A binder for this putative pterin-4-alpha-carbinolamine dehydratase from Halomonas faces a problem of mixed chemistry. The site spans helix, strand and loop, and it sets hydrophobic leucine, isoleucine and methionine side chains among acidic ones. Covering the hydrophobic groups can pay, but any polar group buried along with them needs a partner to replace the water it loses. All structures and outcomes here are computed by a structure prediction model, and none has been measured in a laboratory.

Target sequence: MADHETSPSQAAEPMTLEACMKEAEALPEWQIIDRDGIMKLTRRFTFSDFAQALAFTQRVGDLAEQANHHPKITTQWGEARVTWWSHDKGGLCHDDFTLAARTDEVAK

Starting nanobody sequence: QVQLQESGGGLVQAGGSLRLSCAASGYTISNAVMGWYRQAPGKEREFVAAILGERITSYADSVKGRFTISRDNAKNTVYLQMNSLKPEDTAVYYCAANSISSGSAFYWGQGTQVTVSS

Here is the predicted structure of the unmutated complex.
């Protein structure tokens, strides 16, 4: 029986864990995590106060709007956590790693 | 300080089985990516298997269907069950972990020799 797993969603399937690990080598401050069977890429950023954490959050928000690809951001006093994944694919894709690298740049 | 200690290697005849263990100390494996790699003499180290959480796994094509990675979080230990072993599986097997604390670093064990005789 031909399996129709070759639908458009299969053509955009998420990366394997092995591929994610290889891409993460270039992103030493980021971690691959499992949240309910979904691979995600996360990093905690630290700041001296809430205003700086919030300003950083706004810069990541601008990046996400320009890319039309959006992370989860949790902001609190002195800290922001940014988590990237591809919602439509249920995991990680190359764009998530590209945007993680861009996130590091806007933190500077 | 993080330490990974592999055990369970040895000499086995082709078609046989071995179970490797990797005990971690100074590092909680439950939320980490844990992996097995191997290196045969004169060859580059190659990926064998990885596990994230309890159900996300990946295997090299050469070992799919024969090897199973698993973990026991209570013992802070990851395993590699190797079945239907072949002479080409002969290598030093290394456990690896991705750091979850002060920056990304992969931690490596010392390795355990697996030798599969024909």
């Amino acid at each position: 029986m031909a399996d129709h797993e070759t639908s458009p969603s299969q053509a955009a399937e998420p990366m394997t864990l092995e591929a994610c690990m290889k891409e993460a080598e270039a992103l030493p401050e980021w971690q691959i995590i499992d949240r309910d069977g979904i691979m995600k890429l996360t990093r905690r950023f630290t700041f001296s106060d809430f205003a700086q954490a919030l300003a950083f959050t706004q810069r990541v928000g601008d990046l996400a709007e320009q890319a039309n690809h959006h992370p989860k951001i949790t902001t609190q006093w002195g800290e922001a956590r940014v988590t990237w994944w591809s919602h439509d694919k249920g995991g990680l894709c190359h764009d998530d790693f590209t945007l993680a690298a861009r996130t590091d740049e806007v933190a500077k | 300080q993080v330490q990974l200690q592999e055990s369970g290697g040895g000499l086995v005849q082709a078609g046989g089985s071995l179970r490797l263990s990797c005990a971690a100390s100074g590092y909680t494996i439950s939320n980490a990516v844990m992996g097995w790699y191997r290196q045969a003499p004169g060859k580059e180290r190659e990926f064998v298997a990885a596990i994230l959480g309890e159900r996300i796994t990946s295997y090299a094509d050469s070992v799919k269907g024969r090897f199973t990675i698993s973990r026991d979080n209570a013992k802070n230990t990851v395993y590699l069950q190797m079945n239907s072993l072949k002479p080409e599986d002969t290598a030093v097997y290394y456990c690896a972990a991705n750091s979850i604390s002060s920056g990304s670093a992969f931690y490596w064990g010392q390795g355990t020799q697996v030798t599969v005789s024909s």

Residues are numbered sequentially along each chain, without an antibody numbering scheme. At the start, the binder's V33, A50, L52, I56 and S58 gather around the target's L17, with V33 and A50 also reaching M21. The binder's F47 rests against E18, and its I100 against Q31. Each variant is made from, and compared with, the best design so far, called the template.

## I51P in CDR2

I51P scores far below the template. The binder's I51 only grazes the target's L17, yet with proline the model finds no convincing pose. Proline restricts the backbone and lacks an amide hydrogen, so it may distort the strand between A50 and L52.

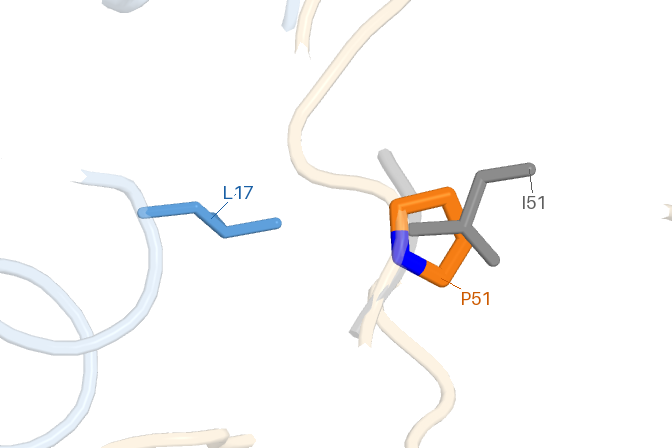
I51P laid onto the earlier design's pose, with the old side chain in gray, the new one in orange and the target's L17 in blue. Here and below, any dashes link polar atoms that lie close in one sampled model; the text counts only contacts that most of the models share.

## S58R in CDR2

With S58R, the design scores below the template. Serine lies against the target's L17 and E18, whereas arginine touches T16 and forms a salt bridge with E18. It gives up L17, and the binder's A50 loses M21. The charge pair and new CDR3 contacts apparently do not repay that lost hydrophobic packing.

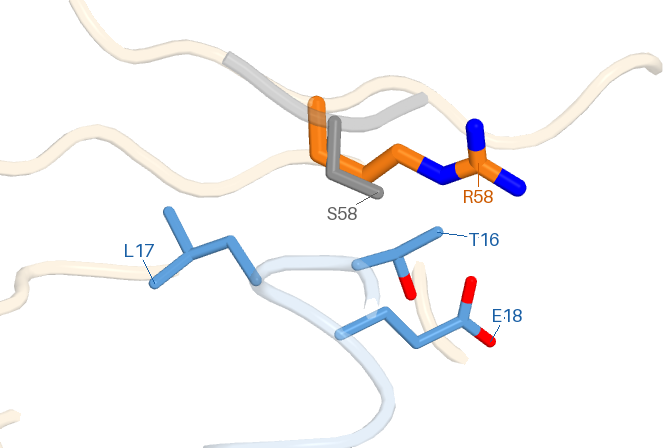
S58R with the target's T16, L17 and E18.

## I100A in CDR3

I100A scores above the template and takes its place. Alanine still touches the target's Q31, and the binder's S58 gains a hydrogen bond to the backbone of L17. Isoleucine's bulk may be unnecessary beside a polar glutamine, and trimming it perhaps lets the binder settle better.

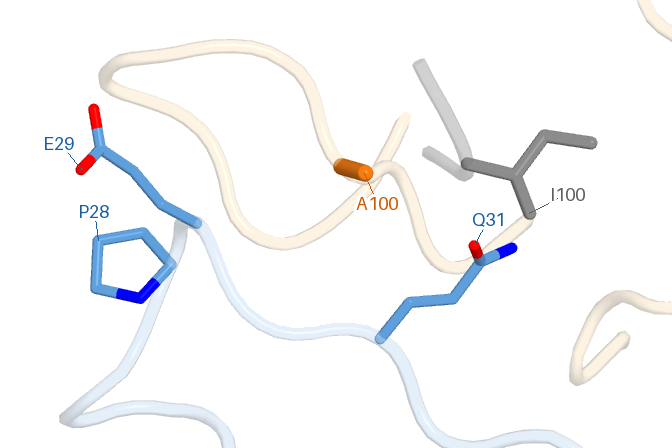
I100A, with the old binder laid onto the new pose, beside the target's P28, E29 and Q31.

## L52K in CDR2

The L52K variant scores far below the template. Leucine contacts the target's L17, I32, I33, D34 and M39, while lysine yields no reliable pose. Although D34 offers an opposite charge, the surroundings are mostly hydrophobic, and burying an ammonium group there is probably costly.

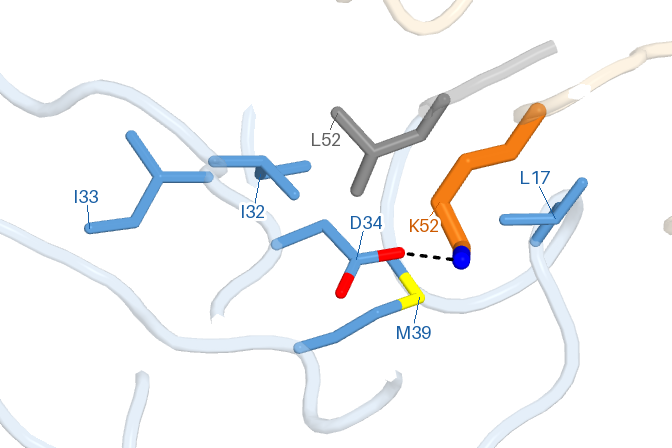
L52K with the target's L17, I32, I33, D34 and M39.

## S102T in CDR3

S102T scores below the template. Serine brushes the target's E29, threonine makes no lasting contact, and the hydrogen bond from the binder's S58 to L17 disappears. The branched side chain may alter the loop's shape, though so slight a contact explains little.

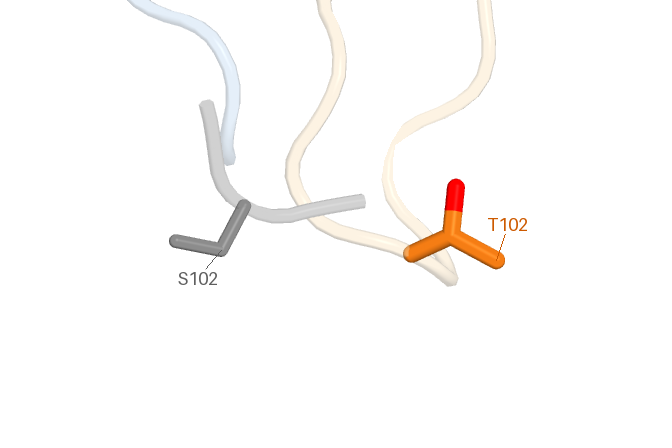
S102T, with the old binder laid onto the new pose and no target residue near enough to draw.

## F106W in CDR3

Introducing F106W gives a design that scores below the template. Both rings lie against the target's M21, but with tryptophan the binder's S58 loses its hydrogen bonds to the backbone of L17 and E18. The larger ring may nudge the binder out of position.

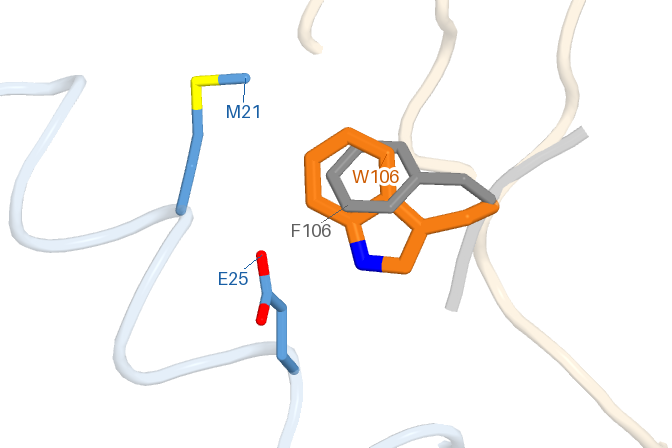
F106W with the target's M21 and E25.

## I51Y in CDR2

I51Y scores level with the template and is not kept. Tyrosine, like isoleucine, hardly meets the target's L17. The binder's N98 gains contact with Q31, while S58 loses its bond to L17. Tolerance of a large ring here suggests that proline's problem lies in the backbone.

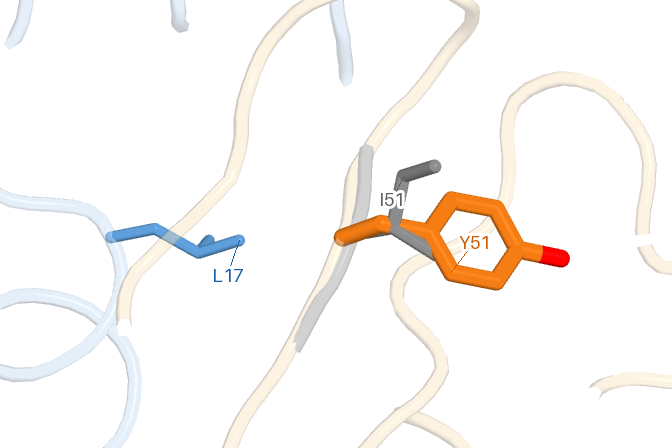
I51Y with the target's L17.

## F106Q in CDR3

The mutation F106Q scores below the template. Glutamine does not hold phenylalanine's contact with the target's M21. The binder's Y37 also loses M21, and S58 loses both bonds to the target backbone. Together with tryptophan, this suggests that the position needs a hydrophobic group of about phenylalanine's size.

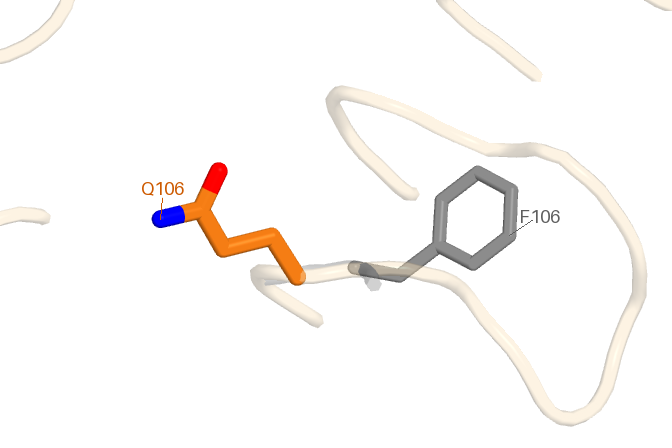
F106Q, with the old binder laid onto the new pose and no target residue within drawing range.

## S104R in CDR3

S104R leaves the score about where it was, and the template stands. Either side chain only skims the target's P28, so the added charge finds no partner. The binder's F47 loses contact with M21 at no evident cost.

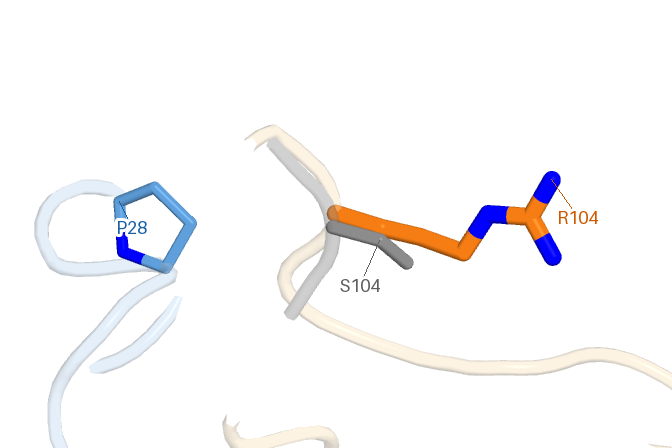
S104R with the target's P28.

## V33A in CDR1

V33A scores far above the template and becomes the new one, carrying I100A with it. Valine touches the target's L17, M21 and I32, and alanine keeps only M21. Elsewhere, the binder's I56 gains G37 and N98 gains I32, while F47 loses M21. Valine may act as a spacer whose removal lets the neighbors close in, so a side chain that touches more can still fit less well.

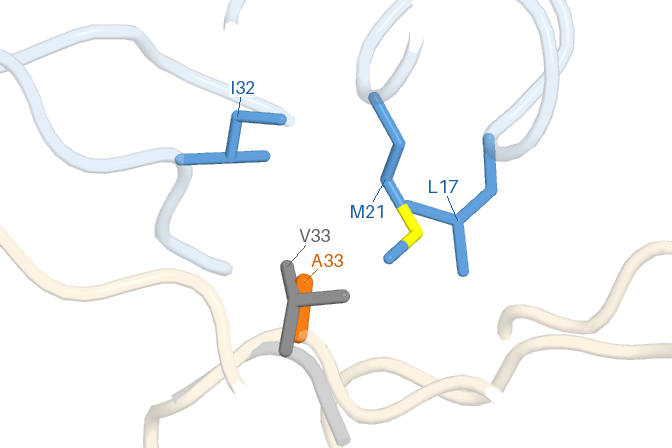
V33A with the target's L17, M21 and I32.

## N98Q in CDR3

N98Q scores on a par with the template, which is retained. Asparagine rests on the target's I32 and hydrogen bonds to its backbone. Glutamine preserves both interactions, adding a bond to the W30 backbone and contact with Q31. The longer amide seems to do the same job, with no clear return on its extra contacts.

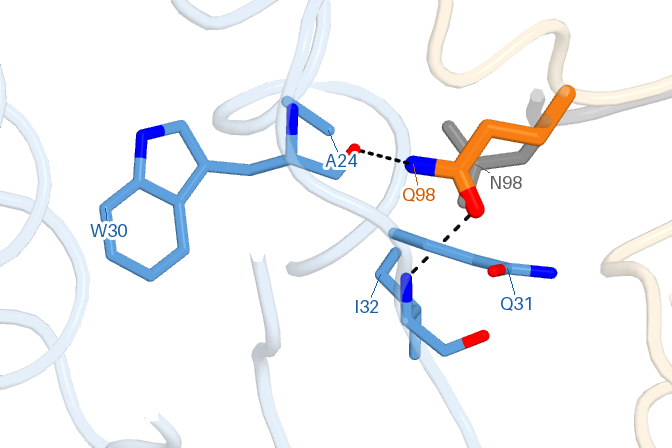
N98Q with the target's A24, W30, Q31 and I32.

## S99L in CDR3

With S99L the score is essentially unchanged, so serine stays. Serine lightly touches the target's P28 and W30, and leucine is just as marginal against P28 and Q31. The binder's S101 gains a backbone hydrogen bond with P28, but leucine itself seems to find little to bury.

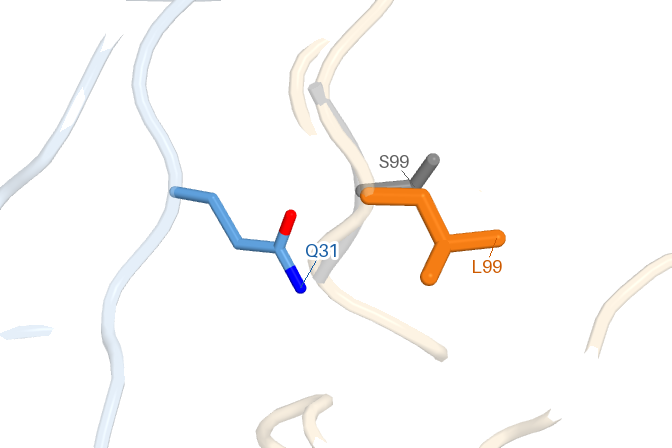
S99L with the target's Q31.

## N98F in CDR3

N98F scores far below the template. Phenylalanine lies against the target's A24 and I32 but cannot replace asparagine's hydrogen bond to the I32 backbone. Covering a polar backbone group without offering it a partner is a likely source of the penalty.

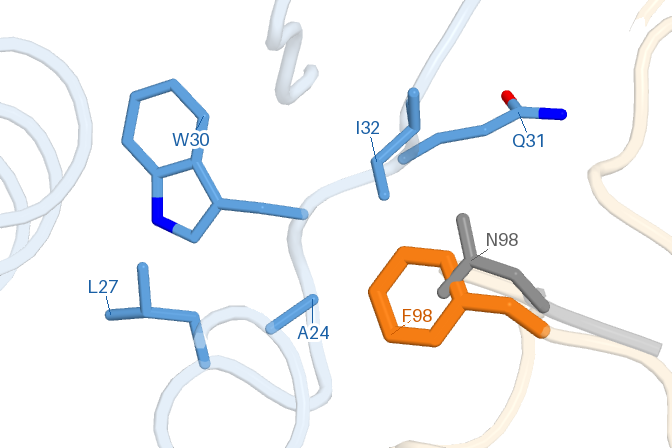
N98F with the target's A24, L27, W30, Q31 and I32.

## A32V in CDR1

The A32V variant scores about the same as the template and is set aside. Both residues are only just in reach of the target's Q31. The binder's N31 gains a hydrogen bond to the D34 backbone, and N98 trades packing on I32 for Q31. These shifts may roughly cancel.

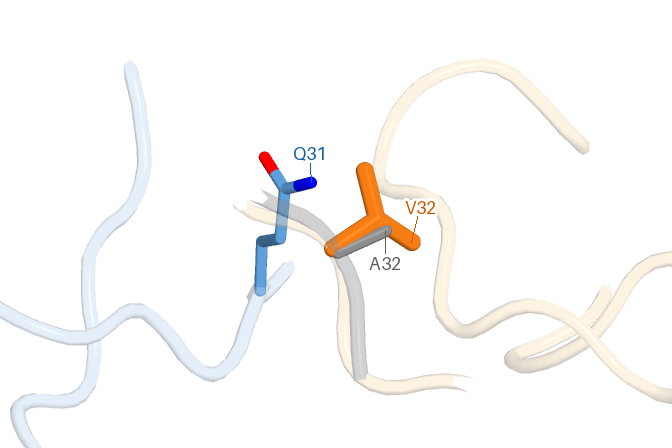
A32V with the target's Q31.

## A50V in CDR2

A50V scores below the template. Valine meets the same target residues as alanine, L17 and M21, while the binder's N98 shifts its packing from I32 to M21. As at position 33, two extra methyl groups probably crowd a space that is already filled.

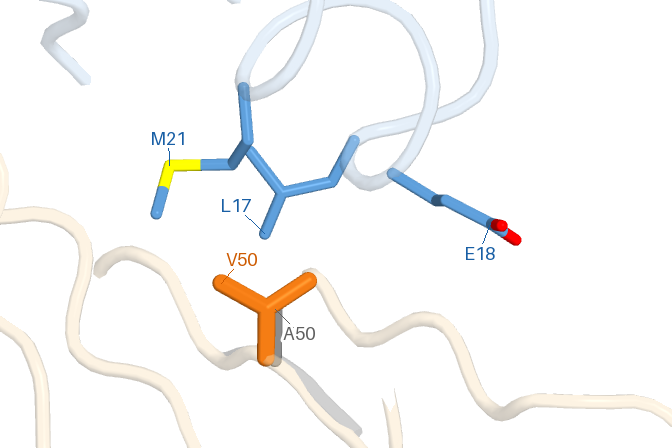
A50V with the target's L17, E18 and M21.

## G35F in CDR1

Making G35F produces a variant that scores far below the template. Glycine sits at the edge of contact with the target's M21, and with phenylalanine the model cannot place the binder confidently. The ring may take up room needed by M21 or by the binder's own side chains.

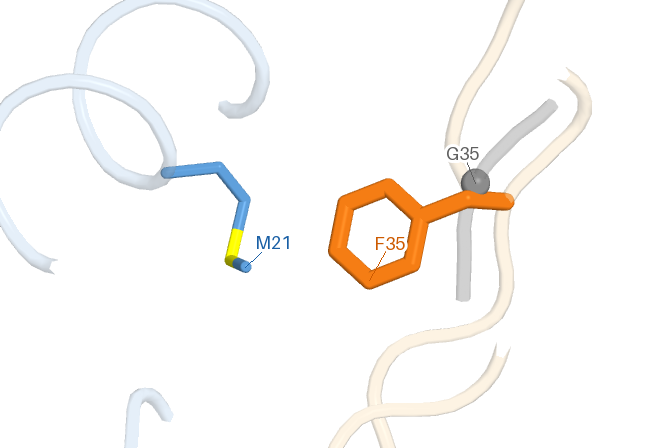
G35F with the target's M21.

## N98Y in CDR3

N98Y scores below the template. Tyrosine packs against the target's A24, W30 and I32 and hydrogen bonds to the backbone of A24, L27 and W30. However, the bond to I32 is gone, as are both bonds from the binder's S58 to the target backbone. The hydroxyl may explain why this ring suffers less than phenylalanine.

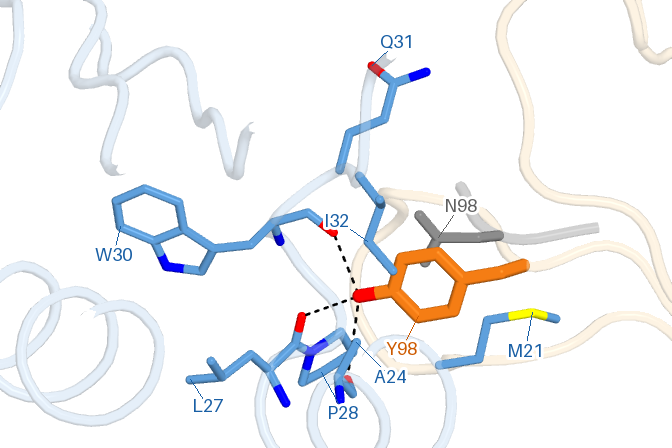
N98Y with the target's M21, A24, L27, P28, W30, Q31 and I32.

## N98H in CDR3

The N98H mutation scores below the template. Histidine touches the target's A24 and I32 but lacks the bond to the I32 backbone, and a new bond from the binder's N31 backbone to Q31 does not compensate. Polarity alone seems insufficient, since only the two amides make the I32 bond and only they hold the score.

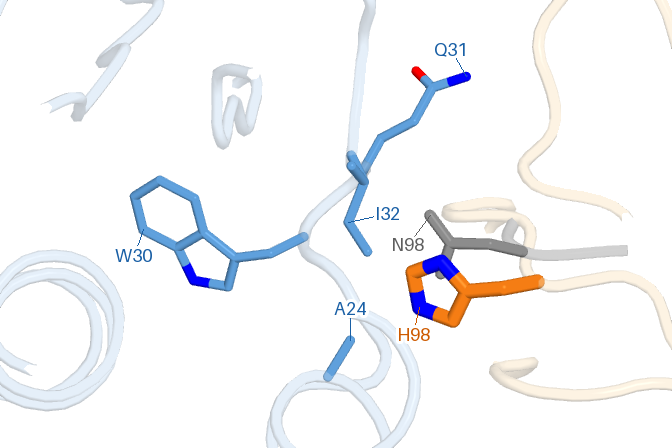
N98H with the target's A24, W30, Q31 and I32.

## A33M in CDR1

A33M scores far below the template. Methionine extends alanine's contact with the target's M21 to L17 and I32, the same set that valine touches. Meanwhile the binder's I56 loses G37, N98 loses its packing on I32, and S58 loses its bond to L17. This largely reverses the contact changes of V33A and supports the idea that bulk here holds the surfaces apart.

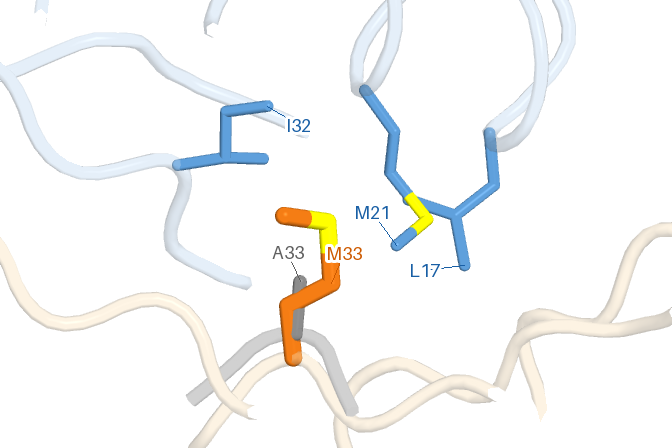
A33M with the target's L17, M21 and I32.

## The resulting design

The best design carries I100A and V33A. It scores far above the starting nanobody, and its interface is predicted with confidence.

Final sequence: QVQLQESGGGLVQAGGSLRLSCAASGYTISNAAMGWYRQAPGKEREFVAAILGERITSYADSVKGRFTISRDNAKNTVYLQMNSLKPEDTAVYYCAANSASSGSAFYWGQGTQVTVSS

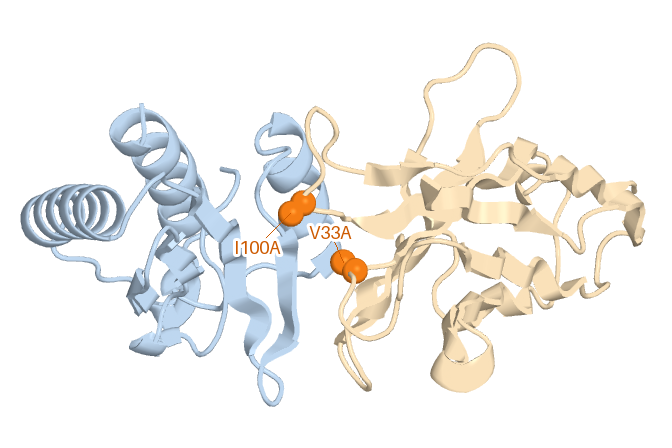
The final complex, with the target in pale blue, the binder in pale orange and the side chains changed by V33A and I100A as orange spheres.

The predictions favor a close hydrophobic fit around the target's L17 and M21. On the binder, this means alanine at 33 and 50, glycine at 35, and phenylalanine at 106, which meets M21 and E25. The binder's L52 and I56 cover L17, D34 and M39, while framework residues Y37 and F47 rest on M21 and E18, respectively, although 56, 37 and 47 are never varied.

For polar contacts, the predictions favor serine at binder position 58, bonded to the backbone of the target's L17 and E18, and asparagine or glutamine at 98, bonded to the backbone of I32. Alanine is preferred to isoleucine at 100, and serine to threonine at 102. Positions 32, 99 and 104 lie at the margin and tolerate the substitutions tried.

The changes to avoid, by these predictions, are added bulk at 33, 35 or 50, a ring at 98, tryptophan or glutamine at 106, and proline at 51. Positive charge at 52 or 58 is also disfavored, even with an acidic target residue close by.